Side-chain swaps in a nanobody against a ComEA family DNA-binding protein

The target is a ComEA family DNA-binding protein from Actinomycetes, possibly a single domain of it.

Target sequence: RARPARPTTGPAAGAGGGAGGSRPGTVNINTANAAALDQLPGVGPVTAEKIIAWRTQHGKFTRVDQLREVDGIGAKSYERMKDSVTVG

Starting nanobody, numbered sequentially along the chain: QVQLQESGGGLVQAGGSLRLSCAASEHLSRFSVLGWFRQAPGKEREFVAAILVRLDITYYADSVKGRFTISRDNAKRTQYLQMSSLKPEDTAVYYCAAALSPEGVKEREAYDYWGQGTQVTVSS

Structure prediction before any mutation:
């Protein structure tokens, strides 16, 4: 059936942005929760947590290629996921 | 069912040290994040420190960085906040907390379980 519309709620409340980043086409790496990040190619639970830790330390991703700075995401992993992610 | 209990608070002179403990009723591996917050009279509860259980990565509020250290002992089901170079501004009720998810570790709303608080008073 048709996919639900993506929530466009306000900042970091979390509730409105639930599964929004985990669906068709792209995952927003600044707002996605660990479960949504875990769905990316080459990303498991540990790497998903490392992505979240990186944005916590740096504030946010400003470019998608900063994923390569995350421990556990190398060039091949990045190439597999770069078209599936956005910084928003 | 999850219970957290702080201990180790008290009165201390400026420049002194205290170590706070927080005993959990569950093994610490159940949680994604362990944290400490504090609340001074008339103010909002504010973030102090957190540790990611899986990754062992720590975060500190700017006001305490270099003076406070969060740690844990899995065998004792206890997290710690070592406070050094204490200032009168550090006077507050300190709360330990734990979260089941790793997002928003600096936000009190991300934490699922809270202790009852322990008073720390830093005198001049």
């Amino acid at each position: 059936r048709a996919r639900p519309a993506r929530p466009t709620t306000g900042p970091a409340a979390g509730a409105g942005g639930g599964a929004g980043g985990s669906r068709p086409g792209t995952v927003n790496i600044n707002t996605a929760n660990a479960a949504a990040l875990d769905q990316l190619p080459g990303v498991g639970p540990v790497t998903a947590e490392k992505i979240i830790a990186w944005r916590t330390q740096h504030g946010k991703f400003t470019r998608v290629d900063q994923l390569r700075e995350v421990d556990g995401i190398g060039a091949k992993s990045y190439e597999r996921m770069k078209d599936s992610v956005t910084v928003g | 069912q999850v219970q957290l209990q702080e201990s180790g608070g008290g009165l201390v002179q400026a420049g002194g040290s205290l170590r706070l403990s927080c005993a959990a009723s569950e093994h610490l591996s159940r949680f994604s994040v362990l944290g400490w917050f504090r609340q001074a009279p008339g103010k909002e509860r504010e973030f102090v420190a957190a540790i990611l259980v899986r990754l062992d990565i720590t975060y500190y509020a700017d006001s305490v960085k270099g003076r406070f250290t969060i740690s844990r002992d899995n065998a004792k089901r206890t997290q710690y906040l070592q406070m050094s170079s204490l200032k009168p501004e550090d006077t507050a009720v300190y709360y330990c907390a734990a979260a089941l998810s790793p997002e928003g570790v600096k936000e009190r709303e991300a934490y699922d379980y809270w202790g009852q608080g322990t008073q720390v008073t830093v005198s001049s």

Every structure here is predicted, and every verdict on binding is computed from those structures rather than measured.

Candidate 1. Q: Is swapping Y to F at position 59, in the binder's CDR2, predicted to hurt or help binding? A: It helps, and this becomes the current lead. Y59 hydrogen-bonds to the backbone of target A53 and rests against target T56 and Q57. F59 gives up the hydroxyl and its bond, and lies against all three residues. This stretch of target helix seems to suit a plain nonpolar ring better than one with a polar tip.

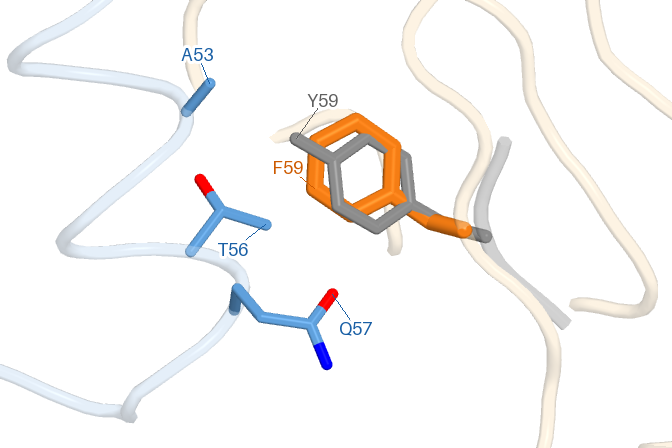
Y to F at position 59 beside target A53, T56 and Q57, with the old side chain gray, the new one orange and target residues blue. In every panel, a dashed line is a polar contact in that particular model; the text counts only contacts that most of the models share.

Candidate 2. Q: With E to K at position 109, in CDR3, would the binder be expected to hold the target more firmly? A: No, about as firmly as before, so the swap is dropped. Neither side chain keeps a stable contact with the target, which probably explains why reversing the charge matters so little. Binder P102 loses its contact with target A34, at no evident cost.

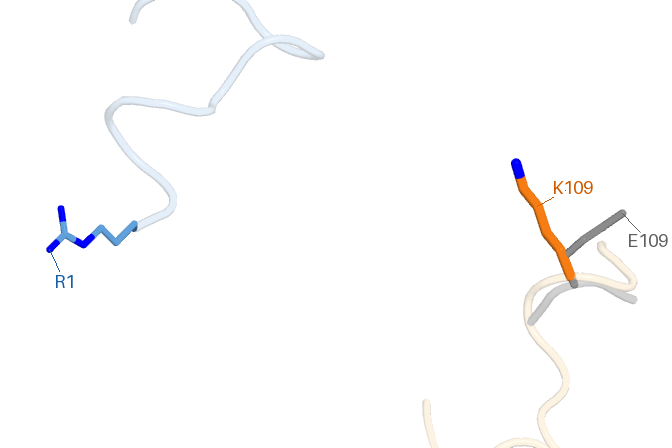
E to K at position 109, shown with target R1.

Candidate 3. Q: Does F to Q at position 59 favour or disfavour predicted binding? A: It strongly disfavours binding, and F59 stays. The ring covers target A53, T56 and Q57, whereas the glutamine variant cannot be placed reliably on the target. There are no new contacts to interpret, but a flexible polar amide is plausibly a poor substitute for a broad nonpolar face.

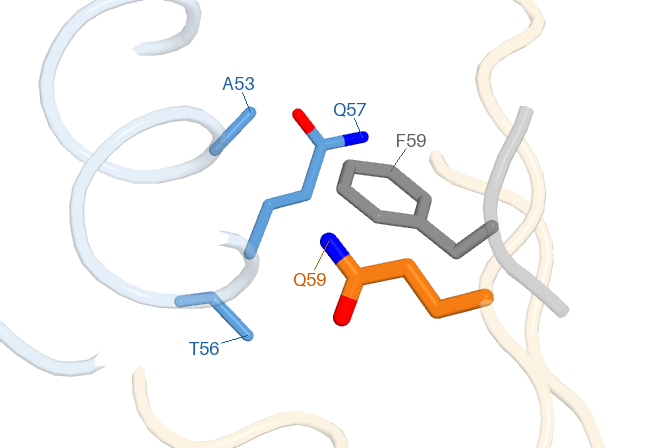
F to Q at position 59, with target A53, T56 and Q57.

Candidate 4. Q: Does P to I at position 102, in CDR3, hurt or help modelled binding? A: It hurts, so the current lead stands. Proline touches target A34 and E49. Isoleucine keeps E49 but trades A34 for I52, and the backbone of binder T58 gains a hydrogen bond to target Q57. These contacts do not explain the decline. One possibility is that proline's rigid ring helps to hold the loop in shape.

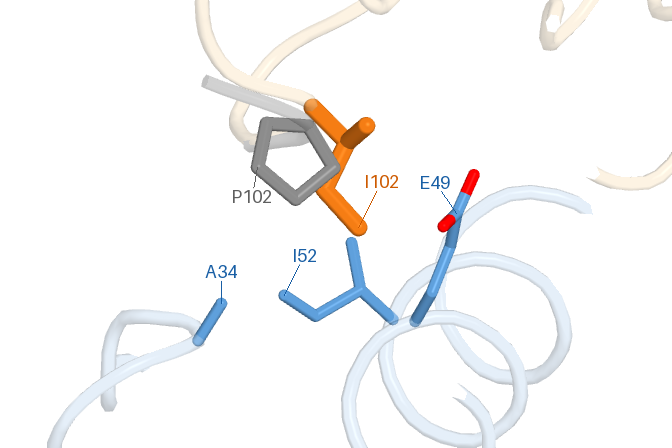
P to I at position 102, with target A34, E49 and I52.

Candidate 5. Q: Would R to L at position 54, in CDR2, give a firmer predicted hold? A: No, a far weaker one, and R54 is retained. Arginine forms a salt bridge with target E49, hydrogen-bonds to the backbone of target P45 and leans on target V46. Leucine still reaches V46 and E49, but its side chain can make neither polar interaction. Nonpolar contact alone apparently cannot replace them.

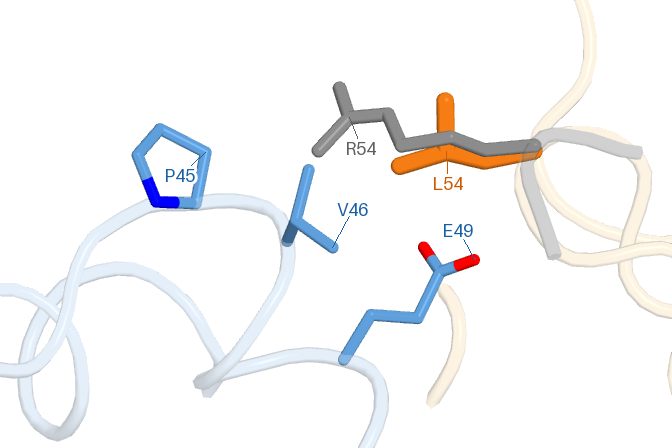
R to L at position 54, with target P45, V46 and E49.

Candidate 6. Q: Is L to V at position 55, in CDR2, computed to favour or disfavour binding? A: It favours binding, and V55 joins F59 in the current lead. Leucine sits against target E49 and K50, while valine sits against V46 and K50. Nearby, binder R54 gains packing against target P45, and binder I57 against target A53. The shorter side chain may let the whole loop settle more snugly along the helix.

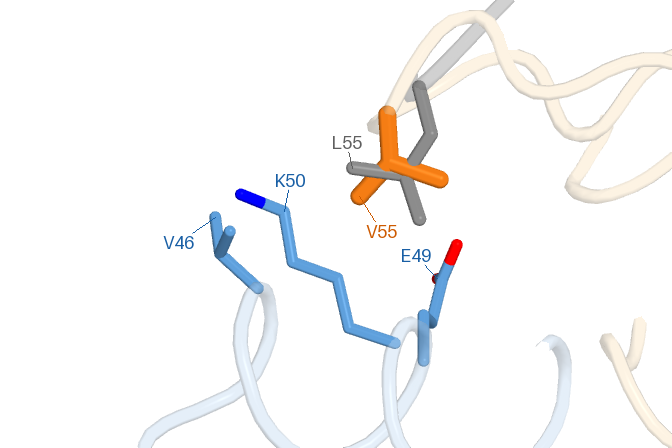
L to V at position 55, with target V46, E49 and K50.

Candidate 7. Q: Does A to V at position 110, in CDR3, hurt or help predicted binding? A: Neither, and the current lead is unchanged. The binder shifts on the target, but neither alanine nor valine makes a lasting contact. The added nonpolar bulk presumably has no target surface to cover.

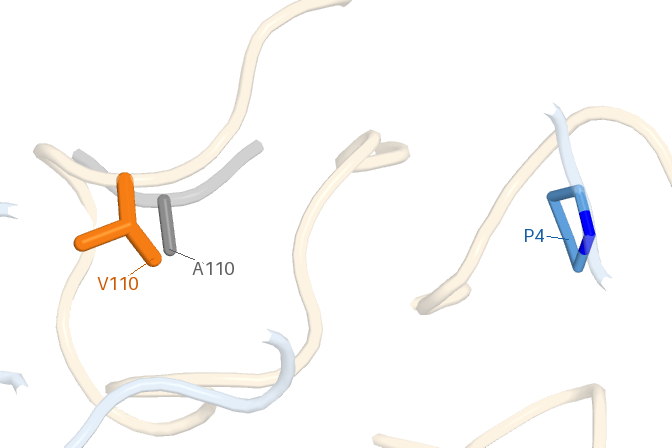
A to V at position 110, shown with target P4.

Candidate 8. Q: With L to V at position 52, in CDR2, would the modelled binder hold on more firmly? A: No, far less firmly, so L52 stays. Leucine rests on target A53. Valine only grazes target E49, and the binder changes position. The same shortening that helps at position 55 seems here to leave the side chain unable to reach its partner.

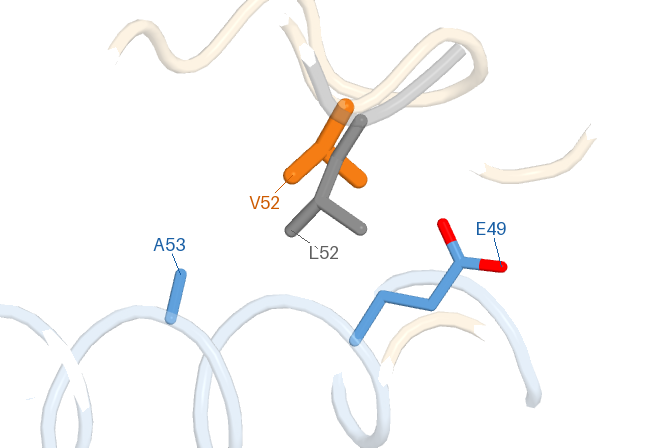
L to V at position 52, with target E49 and A53.

Candidate 9. Q: Does R to Y at position 54 favour or disfavour binding in the prediction? A: It disfavours binding by a wide margin and is discarded. In the current lead, arginine lies along target P45, V46 and E49 and pairs with the charge of E49. Tyrosine merely brushes E49, the binder moves, and binder V55 loses target V46. Both replacements for R54 remove the salt bridge, which suggests that the positive charge matters more than bulk.

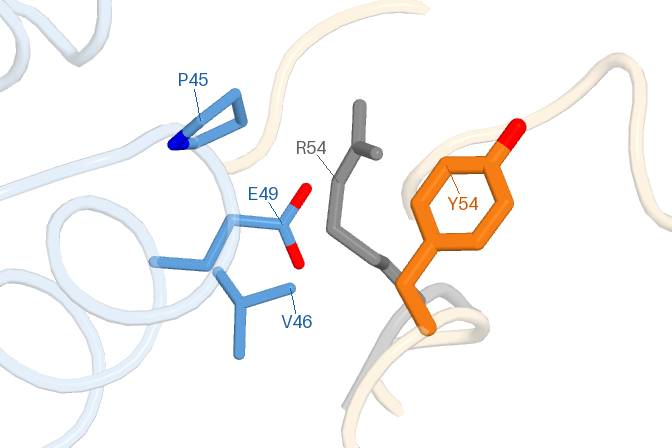
R to Y at position 54, with target P45, V46 and E49.

Candidate 10. Q: With V55 in place, is F to Y at position 59 expected to hurt or help binding? A: It hurts greatly, and F59 is kept. Tyrosine meets the same target residues, A53, T56 and Q57, but without the hydrogen bond it makes in the starting design. Binder L52 also loses its contact with target A53. The hydroxyl may be left without a good partner while disturbing the neighbouring packing.

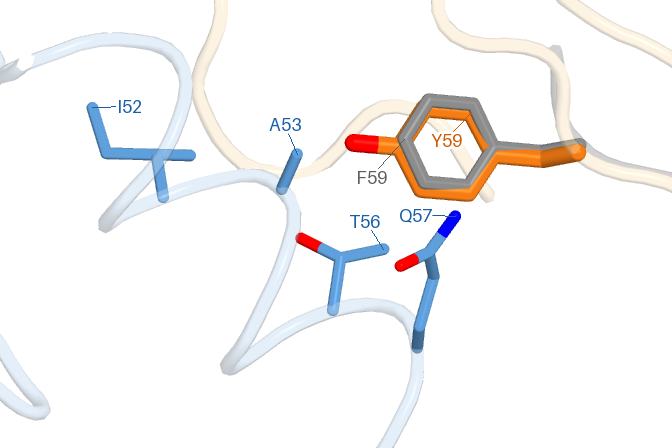
F to Y at position 59, with target I52, A53, T56 and Q57.

Candidate 11. Q: Would I to Y at position 57, in CDR2, tighten the binder's predicted grip? A: No, it loosens it, and I57 remains. Isoleucine touches target A53, and tyrosine touches both A53 and K50. The wider reach brings no benefit, and the contacts do not show why. A compact aliphatic side chain may simply fit better beside this alanine.

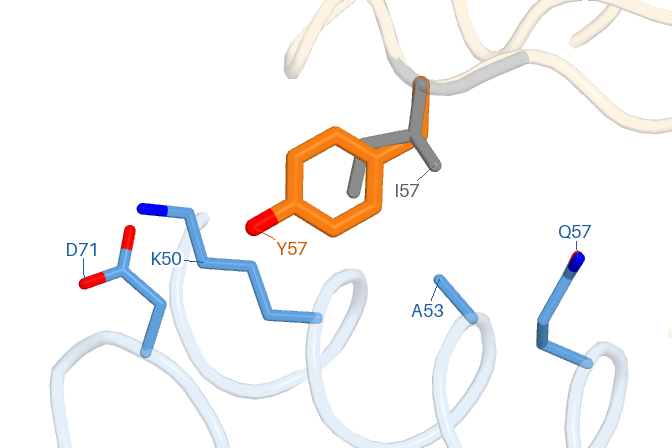
I to Y at position 57, with target K50, A53, Q57 and D71.

Candidate 12. Q: Does E to W at position 103, in CDR3, favour or disfavour computed binding? A: It favours binding, and W103 enters the current lead alongside V55 and F59. Glutamate contacts target N33 and I52 and hydrogen-bonds to the backbone of target A34. Tryptophan stays against N33 and bonds through its own backbone to target R55. The binder resettles, and its P102 loses packing against target A34 and E49. In exchange, target E49 gains a hydrogen bond from binder S32 in CDR1, another from the backbone of binder V53, and contact with binder L52. The benefit may owe as much to this rearrangement around E49 as to the indole ring itself.

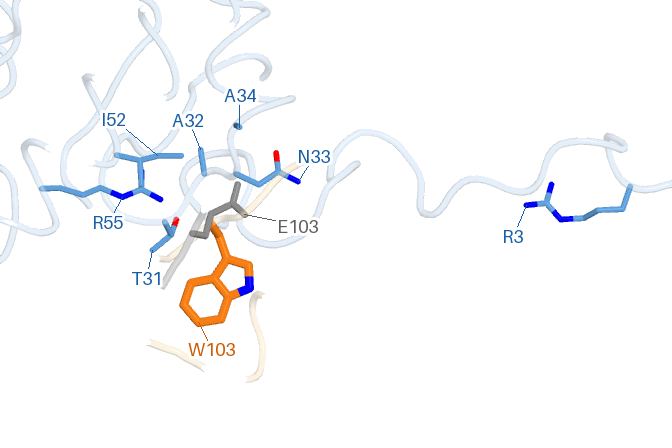
E to W at position 103, with target residues including N33, A34, I52 and R55.

Candidate 13. Q: Is L to W at position 52 predicted to hurt or help binding? A: It hurts badly, so the current lead stands. Leucine now fits against target E49 and A53, while the tryptophan variant yields no trustworthy arrangement of the complex. The indole is probably too large for the space. Taken with the valine result, this points to a narrow size preference.

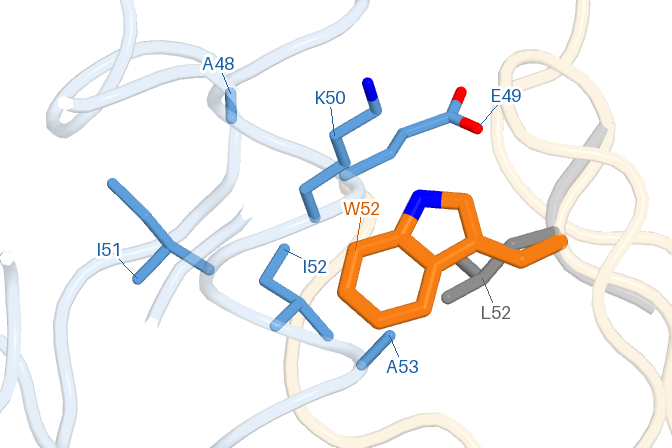
L to W at position 52, with the variant laid onto the earlier design's pose beside target A48 through A53.

Candidate 14. Q: Given V to W at position 55, would the binder be expected to hold the target more firmly? A: No, much less firmly, and V55 stays. Valine nestles among target V46, E49 and K50, with its backbone hydrogen-bonded to E49. With tryptophan, the binder's placement is too uncertain to read contacts from. A likely reason is that so large a group keeps the loop away from the helix.

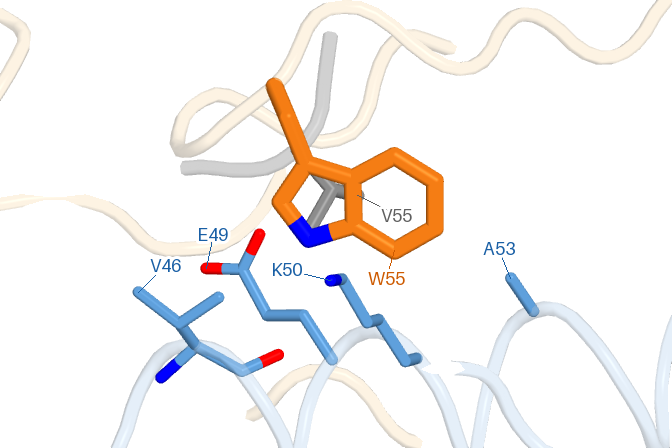
V to W at position 55, with the variant laid onto the earlier design's pose beside target V46, E49, K50 and A53.

Candidate 15. Q: Does V to F at position 55 favour or disfavour modelled binding? A: It strongly disfavours binding and is not carried forward. Phenylalanine still touches target V46, E49 and K50, but the backbone hydrogen bonds from binder positions 53 and 55 to E49 disappear. Binder L52 also parts from target E49, and binder R54 from target P45. A new hydrogen bond from binder S101 to the backbone of target A35, and contact between binder V105 and target T56, do not compensate. Valine outdoes leucine, tryptophan and phenylalanine here, consistent with a loop that needs to approach closely.

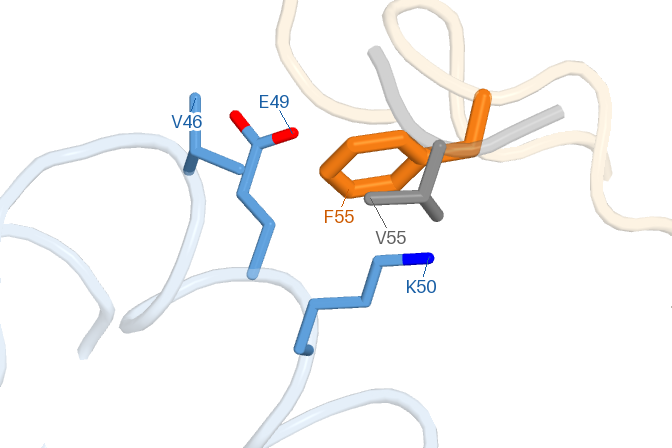
V to F at position 55, with target V46, E49 and K50.

Candidate 16. Q: Does F to S at position 59 hurt or help predicted binding? A: It hurts, and the current lead keeps F59. Where the ring spans target A53, T56 and Q57, serine scarcely reaches T56, and the binder shifts. Lost nonpolar coverage is the likely cause, although the contacts do not explain why serine costs less than glutamine or tyrosine do in earlier leads.

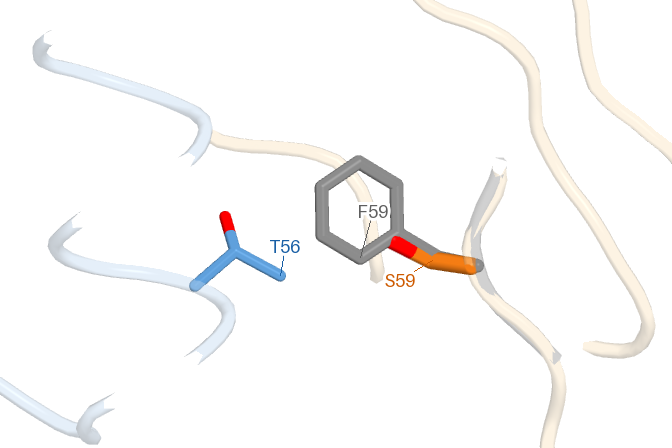
F to S at position 59, with the old binder laid onto the new pose beside target T56.

The best design overall carries Y to F at position 59, L to V at position 55 and E to W at position 103. It is predicted to bind far better than the starting nanobody, and its interface is modelled with confidence.

Final sequence: QVQLQESGGGLVQAGGSLRLSCAASEHLSRFSVLGWFRQAPGKEREFVAAILVRVDITFYADSVKGRFTISRDNAKRTQYLQMSSLKPEDTAVYYCAAALSPWGVKEREAYDYWGQGTQVTVSS

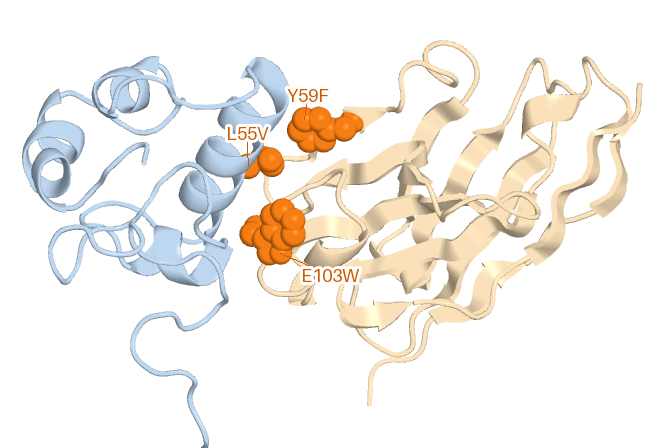
The whole final complex, with the target pale blue, the binder pale orange and the side chains that differ from the start as orange spheres.

The predictions favour a binder that lays CDR2 closely along the target helix from P45 to Q57. Target E49 is the polar centre of the site, taking a salt bridge from binder R54 and hydrogen bonds from binder S32 and the backbone of positions 53 to 55. Further along, target A53 gathers the nonpolar side chains of binder L52, I57 and F59. From CDR3, W103 meets target N33 and R55, P102 makes a backbone-to-backbone hydrogen bond with target A34, and K106 rests on target T56.

On the binder, the favoured side chains are a mid-sized leucine at 52, a positive arginine at 54, a small valine at 55, an aliphatic isoleucine at 57, a ring without a hydroxyl at 59, proline at 102 and tryptophan rather than glutamate at 103. The swaps at 109 and 110, which lack stable target contacts, make little predicted difference. The predictions weigh against removing the charge at 54, shrinking or enlarging 52, putting aromatic bulk at 55 or 57, and placing a polar group at 59.